Interviewer: The target is a DUF5405 domain-containing protein from Bacillaceae, and the site spans strands, loops and a helical face. The binder is an antibody Fv, numbered sequentially along each chain.

Target: MKVQIEGDLYLESDERQFILKEYTGKQDKDGKDIFKIHGFYGTVQQALKAFTKMKIKQSTAVTLSELVLDINKIEEYISSKITI

Starting design: VH: EVQLVESGAEVKKPGASVKVSCKASGYTFEDYYMHWVRQAPGQRLEWMGWIAPFSGFTKYSQKFQDRVTITRDTSASTAYMELSSLRSEDTAIYYCARMNLFNIHLYDDSEDAKSAYWGQGTLVTVSS VL: QSALTQPASVSGSPGQSITISCTGTSSNIGRLENVSWFQQHPGKAPKLMLYDVSERPSGVSSRFSGSKSGNTASLTISGLQAEDEADYYCSSLDDSYRVVFGGGTKLTVL

Predicted structure:
């Protein structure tokens, strides 16, 4: 499984785990993609929780009201990426 | 603050096993990978394996995979490393470490998330 | 034999810049950005100096910088100081998600 989350960030899986990978857009001399591993997760829900935390920490809100608005936007954004 | 406190020094005979503990405090134990790294006297660092505490998933060095078992007890915020079939060349200091080789959170700019923490080291001596 | 190759020793005078190399393969340093450098003083646990090739943790001097090209990562220390005298280890994640270390480099400040 290889699912684009956002830009160069992908959620990939093998038989036992989900892997959060970020591709640099560059390739090595053998033509293989260069990437950074961010983490390993037991479920898709764990991986999405980590991504949600990341988006919340990127918030520039300086008041609680602004932060709540940003959280709501982030949750709507993530929901829009998951087709029901 | 973040602390990793390992169990005390051990003296073992060849063929025995050793289990070293690493108690973590000052952070959410489940959010960070734990590594085990050893260093024989005057020698280089050797990575033994990692564990993801939230899932229990492990990855082992090819050198140690037949003899090492890494586990955790999340309720005790403690990781364990067990090395079996000990030999004299296994005499080393064994470290647990929260190393920053994985970013659990892509954009976590906190000083803690960017930091690495090492236990004090556990000397294991294997002699007949 | 360590998976990553470092020179056994390097030396420099106070105020100079030095570079420590770390050469791996396409299956580790070449393909993965998960590259770190550790400083170890005698009798102490290692200290993280750089991660993700070039990123400094909080509290690490900007005199420490990192880069990589192909299968070789480099640690550069500018403005050498006596306290920089230590062993330096590179490490990388490989494409099987294991960690590999270099053999270490002893830095002497003369």
């Amino acid at each position: 499984m290889k699912v684009q989350i956002e830009g160069d960030l992908y959620l990939e899986s093998d038989e036992r785990q989900f892997i959060l990978k970020e591709y640099t857009g560059k390739q090595d001399k053998d033509g293989k993609d260069i990437f950074k591993i961010h983490g390993f997760y037991g479920t898709v829900q764990q991986a999405l929780k980590a991504f949600t935390k990341m988006k919340i920490k990127q918030s520039t809100a300086v008041t609680l009201s602004e932060l709540v608005l940003d959280i709501n936007k982030i949750e709507e954004y993530i929901s829009s990426k998951i087709t029901i | 603050e973040v602390q990793l406190v390992e169990s005390g020094a051990e003296v073992k005979k060849p063929g025995a096993s050793v289990k070293v503990s690493c108690k973590a405090s000052g952070y959410t134990f489940e959010d960070y990978y734990m590594h085990w790294v050893r260093q024989a006297p005057g020698q280089r660092l050797e990575w033994m394996g990692w564990i993801a505490p939230f899932s229990g998933f492990t990855k082992y060095s090819q050198k140690f995979q037949d003899r090492v078992t890494i586990t955790r007890d999340t309720s005790a915020s403690t990781a364990y490393m067990e090395l079996s079939s000990l030999r004299s060349e296994d005499t080393a200091i064994y470290y647990c470490a929260r190393m920053n080789l994985f970013n659990i959170h892509l954009y976590d700019d906190s000083e803690d998330a960017k930091s690495a923490y090492w236990g004090q080291g556990t000397l294991v001596t294997v002699s007949s | 034999q360590s998976a990553l190759t470092q020179p056994a020793s390097v030396s420099g005078s106070p105020g100079q810049s030095i570079t420590i190399s770390c050469t791996g393969t396409s299956s580790n340093i070449g393909r993965l950005e998960n590259v770190s450098w550790f400083q170890q003083h005698p009798g102490k646990a290692p200290k993280l100096m750089l991660y993700d090739v070039s990123e400094r943790p909080s509290g690490v001097s900007s005199r420490f910088s990192g880069s990589k090209s192909g299968n070789t990562a480099s640690l550069t220390i500018s403005g050498l100081q006596a306290e920089d005298e230590a062993d330096y280890y590179c490490s990388s994640l490989d494409d099987s998600y294991r960690v590999v270390f270099g053999g270490g480099t002893k830095l002497t400040v003369l």

Designer: All structures and binding effects here are predictions, not measurements. The baseline means the best design so far.

Interviewer: Is binding preserved with heavy-chain H105->F + L106->P + light-chain L32->Y?

Designer: Preserved and improved, in prediction, so this becomes the baseline. In CDR-H3, phenylalanine adds target A50 and M54 to histidine's K53 contact, while proline trades target L9 for L20. The CDR-L1 tyrosine adds target I37. Broader hydrophobic packing may outweigh a lost salt bridge to target K57.

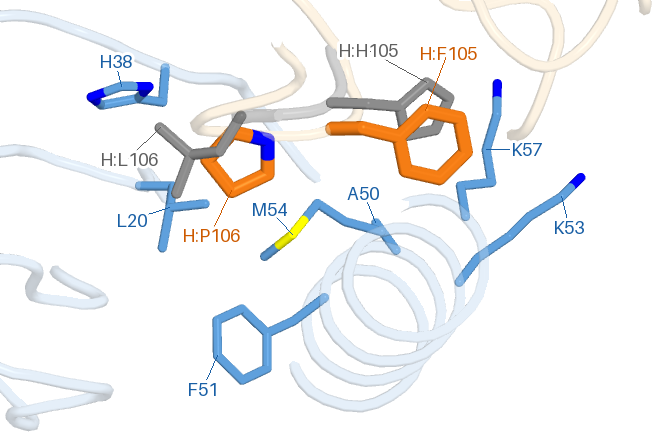
Heavy-chain L106->P and H105->F near target L20 and M54, with old side chains gray, new ones orange and the target blue. Each close-up shows one of several predicted models, with close polar atoms joined by dashes; only those that persist from model to model count as bonds in the text.

Interviewer: Is light-chain E33->S + L93->E + Y97->V worth pursuing?

Designer: No, predicted binding is far worse, with no reliable pose. Both original CDR-L3 residues touch target I37, and the tyrosine also covers I19 and F40. Adding charge and removing bulk probably suits this hydrophobic patch poorly.

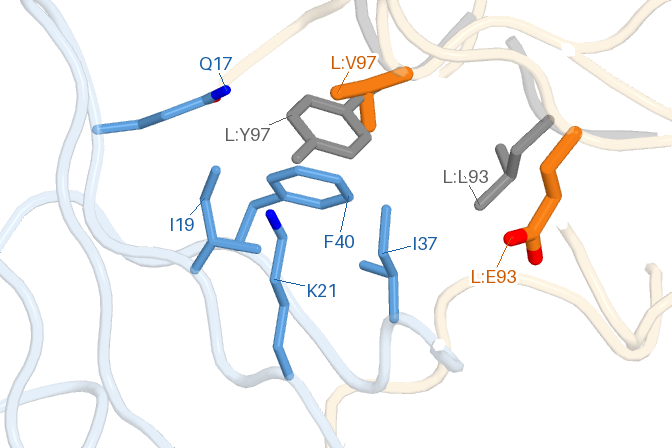
Light-chain Y97->V and L93->E near target I19, I37 and F40.

Interviewer: Does heavy-chain F105->Y + light-chain Y32->I + N34->E make a better or worse binder?

Designer: A far worse one, computationally, and its placement is uncertain. The baseline asparagine hydrogen-bonds to target I37's backbone, which glutamate may be unable to reproduce.

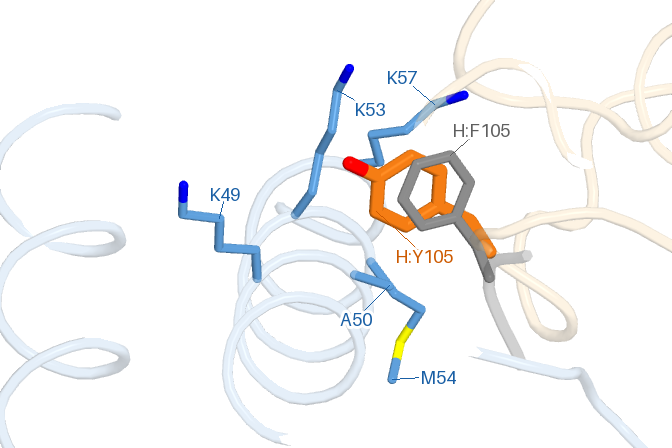
Heavy-chain F105->Y, overlaid on the baseline pose, near target A50, K53 and M54.

Interviewer: Is heavy-chain F102->R + I104->L + P106->G bad news?

Designer: Yes, modelled binding suffers. Arginine gives up target F40 and approaches the like-charged K36, while glycine loses proline's packing against target L20, H38 and M54. Leucine's added packing apparently cannot compensate.

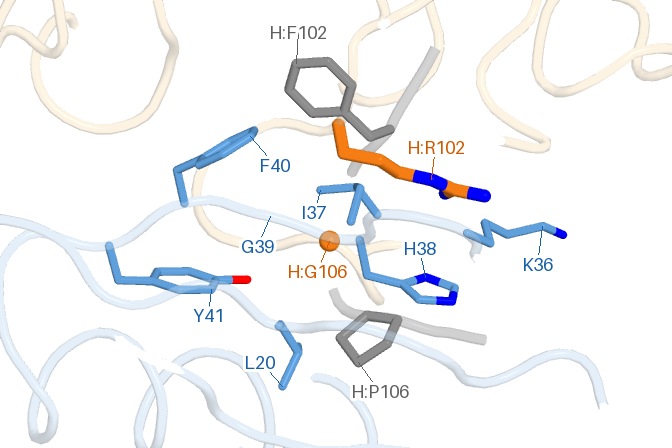
Heavy-chain F102->R and P106->G near target L20, K36 and F40.

Interviewer: Heavy-chain F102->Q + F105->L + light-chain Y32->H would impair recognition. True?

Designer: True, the predicted loss is large. Leucine contacts target Y41 instead of helical A50, K53 and M54, histidine loses target I37, and a backbone bond to target H38 disappears. The original rings probably help seat both loops.

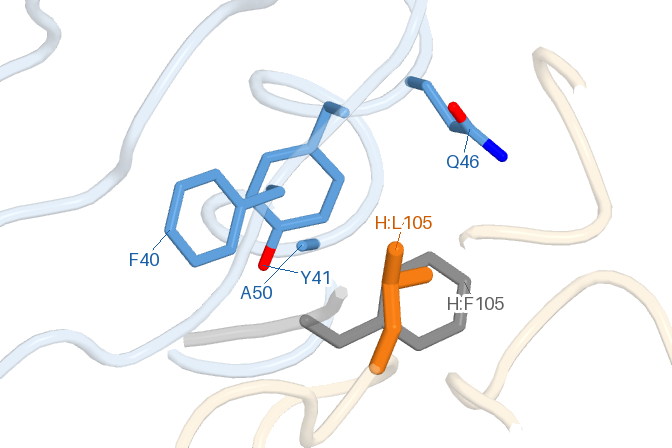
Heavy-chain F105->L near target Y41 and A50, with the old binder overlaid on the new pose.

Interviewer: Briefly, what is the effect of heavy-chain P106->Y + D108->N + light-chain N34->S?

Designer: Strongly negative, in prediction. No dependable pose explains why, but tyrosine might crowd proline's place beside target H38, and serine might fall short of target I37's backbone.

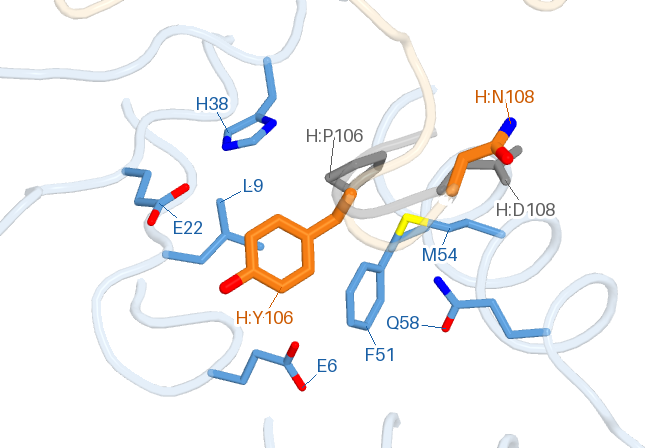
Heavy-chain P106->Y and D108->N near target H38, M54 and Q58.

Interviewer: Is binding preserved with heavy-chain F54->L + F105->Y + Y107->H?

Designer: Yes, it is predicted to be essentially preserved, and the baseline stays. Histidine loses target L9, E22 and H38 but gains M54, and the salt bridge to target K57 returns. Leucine and the new tyrosine keep their predecessors' contacts, suggesting the light-chain edits drive the third trial's loss.

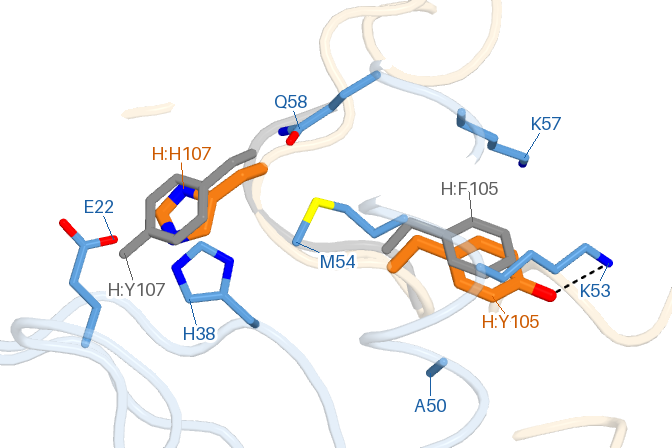
Heavy-chain F105->Y and Y107->H near target E22, H38 and M54.

Interviewer: Is heavy-chain N103->T + I104->V + light-chain E33->I worth pursuing?

Designer: Yes, it is expected to bind better and becomes the baseline. All three positions keep their hydrogen bonds, to target H38, Y41 and F35 respectively. These use the binder's backbone, so they can survive side-chain changes. Isoleucine gives up a salt bridge to target K26 and gains T24, while heavy-chain F102 reaches target I37. No single edit can take the credit.

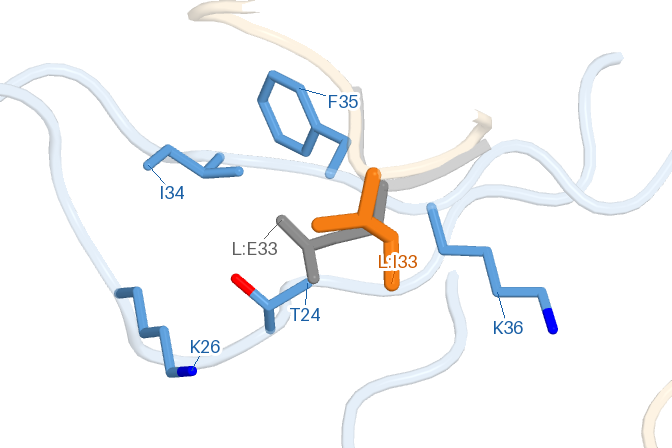
Light-chain E33->I near target T24, K26 and K36.

Interviewer: Better or worse with heavy-chain K59->N + light-chain R31->K + N34->G?

Designer: Far worse, as modelled. In CDR-L1, lysine loses arginine's salt bridge to target D28 and hydrogen bond to D33, and glycine releases target I37. Removing a like charge near target R16 seems insufficient compensation.

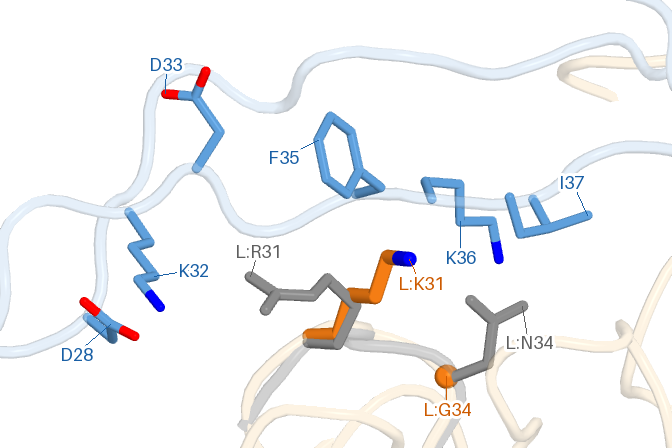
Light-chain R31->K and N34->G near target D28, D33 and I37.

Interviewer: Is heavy-chain D31->W + F54->K + light-chain Y97->M bad news?

Designer: Yes, predicted binding falls sharply, leaving no trustworthy pose. The edits remove rings lying against target Y41 and the I19, I37 and F40 patch, which flexible side chains may cover poorly.

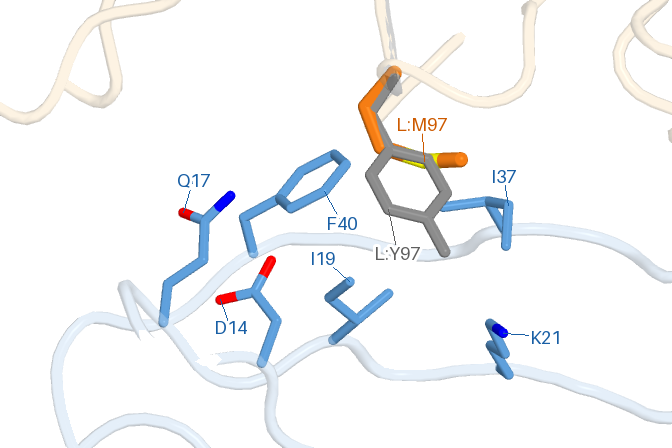
Light-chain Y97->M near target I19, I37 and F40.

Interviewer: Heavy-chain Y33->S + light-chain R31->M + Y97->W would impair recognition. True?

Designer: True, severely in prediction, and the complex is unresolved. Serine probably cannot reach target F40's backbone as tyrosine does, methionine cannot form the salt bridge to target D28, and tryptophan may be too bulky.

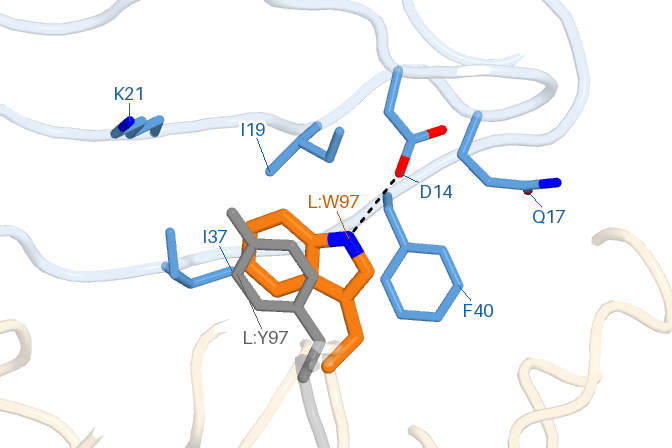
Light-chain Y97->W near target I19, I37 and F40.

Interviewer: Briefly, what does heavy-chain Y107->P + D108->H + light-chain N34->V do?

Designer: The computed effect is strongly negative, without a credible pose. Proline removes the ring against target L9 and H38, and valine's side chain cannot hydrogen-bond to target I37. Four different replacements of this asparagine now accompany large losses, though always alongside other edits.

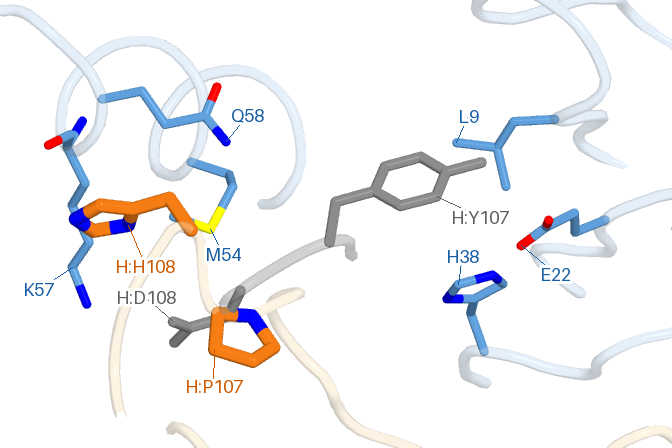
Heavy-chain Y107->P and D108->H, overlaid on the baseline pose, near target L9, H38 and M54.

Interviewer: Is binding preserved with heavy-chain F57->L + M99->L + L101->I?

Designer: Preserved and improved, as modelled, making this the baseline. The CDR-H2 leucine rests against target F40 and Y41, whereas phenylalanine meets polar R16 and Q17. That seems a better hydrophobic match. The CDR-H3 edits make little or no target contact, so their contribution is unclear.

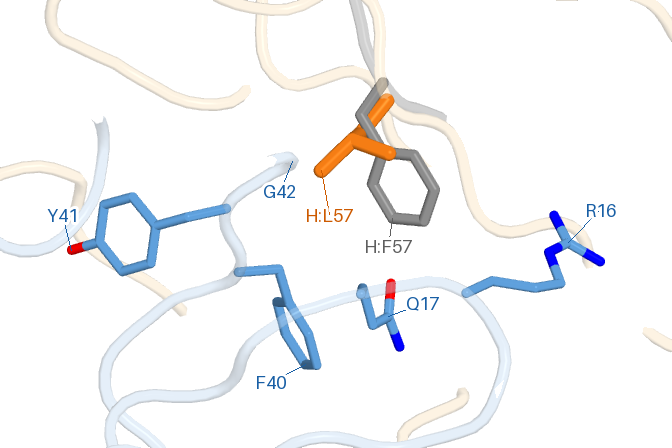
Heavy-chain F57->L near target R16, Q17, F40 and Y41.

Interviewer: Is heavy-chain L57->I + Y107->F + light-chain I33->A worth pursuing?

Designer: No, predicted binding is worse. The new isoleucine keeps leucine's contacts, but phenylalanine lacks the hydroxyl for bonding to target E22, and alanine loses target T24. The salt bridge to target D28 also goes. Any of these losses could contribute.

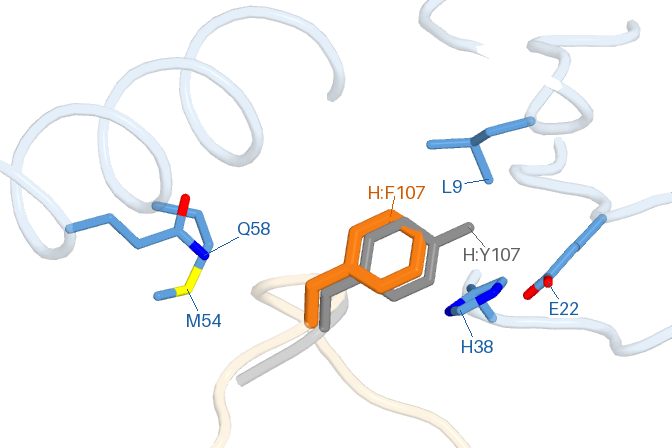
Heavy-chain Y107->F near target L9, E22 and H38.

Interviewer: Does heavy-chain L57->I + F102->L + T103->I make a better or worse binder?

Designer: A far worse one, in prediction. Heavy-chain position 57 loses target F40, and the hydrogen bond to target E22 disappears. Both edited CDR-H3 positions keep their partners, so contacts explain the drop only partly.

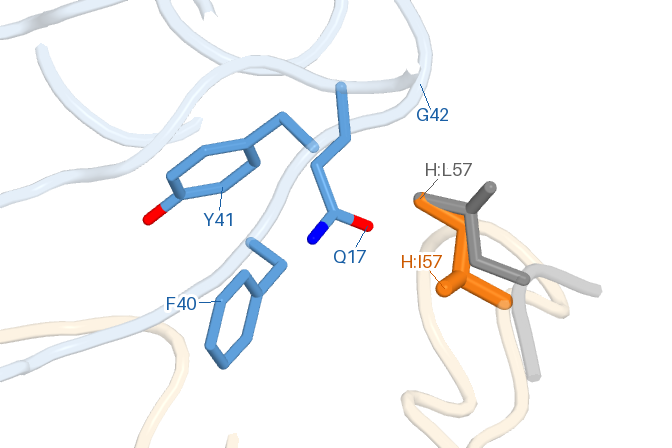
Heavy-chain L57->I near target F40 and Y41.

Interviewer: Which design is best overall?

Designer: The one carrying heavy-chain F57->L + M99->L + L101->I + N103->T + I104->V + H105->F + L106->P and light-chain L32->Y + E33->I. It is predicted to bind far better than the start, with moderate confidence in its interface.

Final design: VH: EVQLVESGAEVKKPGASVKVSCKASGYTFEDYYMHWVRQAPGQRLEWMGWIAPFSGLTKYSQKFQDRVTITRDTSASTAYMELSSLRSEDTAIYYCARLNIFTVFPYDDSEDAKSAYWGQGTLVTVSS VL: QSALTQPASVSGSPGQSITISCTGTSSNIGRYINVSWFQQHPGKAPKLMLYDVSERPSGVSSRFSGSKSGNTASLTISGLQAEDEADYYCSSLDDSYRVVFGGGTKLTVL

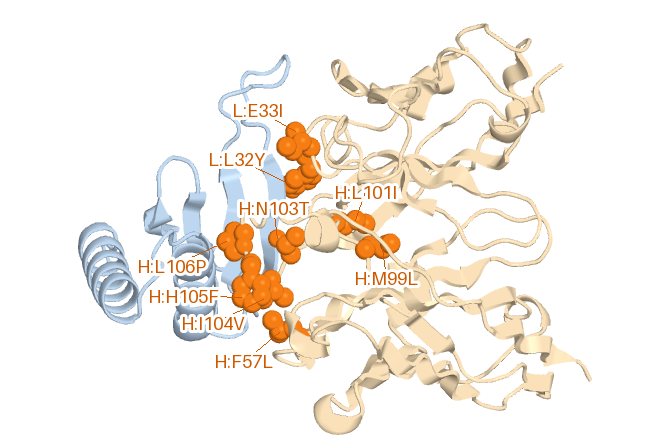
The final complex, with the target pale blue, the binder pale orange and changed side chains as orange spheres.

Interviewer: What does this target want from a binder?

Designer: The predictions favor hydrophobic cover around backbone hydrogen bonds to its strands. Heavy-chain F102 and light-chain Y32 and Y97 supply rings around target I37, while heavy-chain L57 covers target F40 and Y41. Heavy-chain position 105 suits phenylalanine or tyrosine against the helix, followed by proline.

They also favor keeping polar anchors: heavy-chain Y33 and Y107 for target F40's backbone and E22, and light-chain R31 and N34 for target D28 and I37's backbone. They disfavor adding charge to the hydrophobic patch or stripping its central rings. Because every trial combines edits, these individual preferences remain inferences.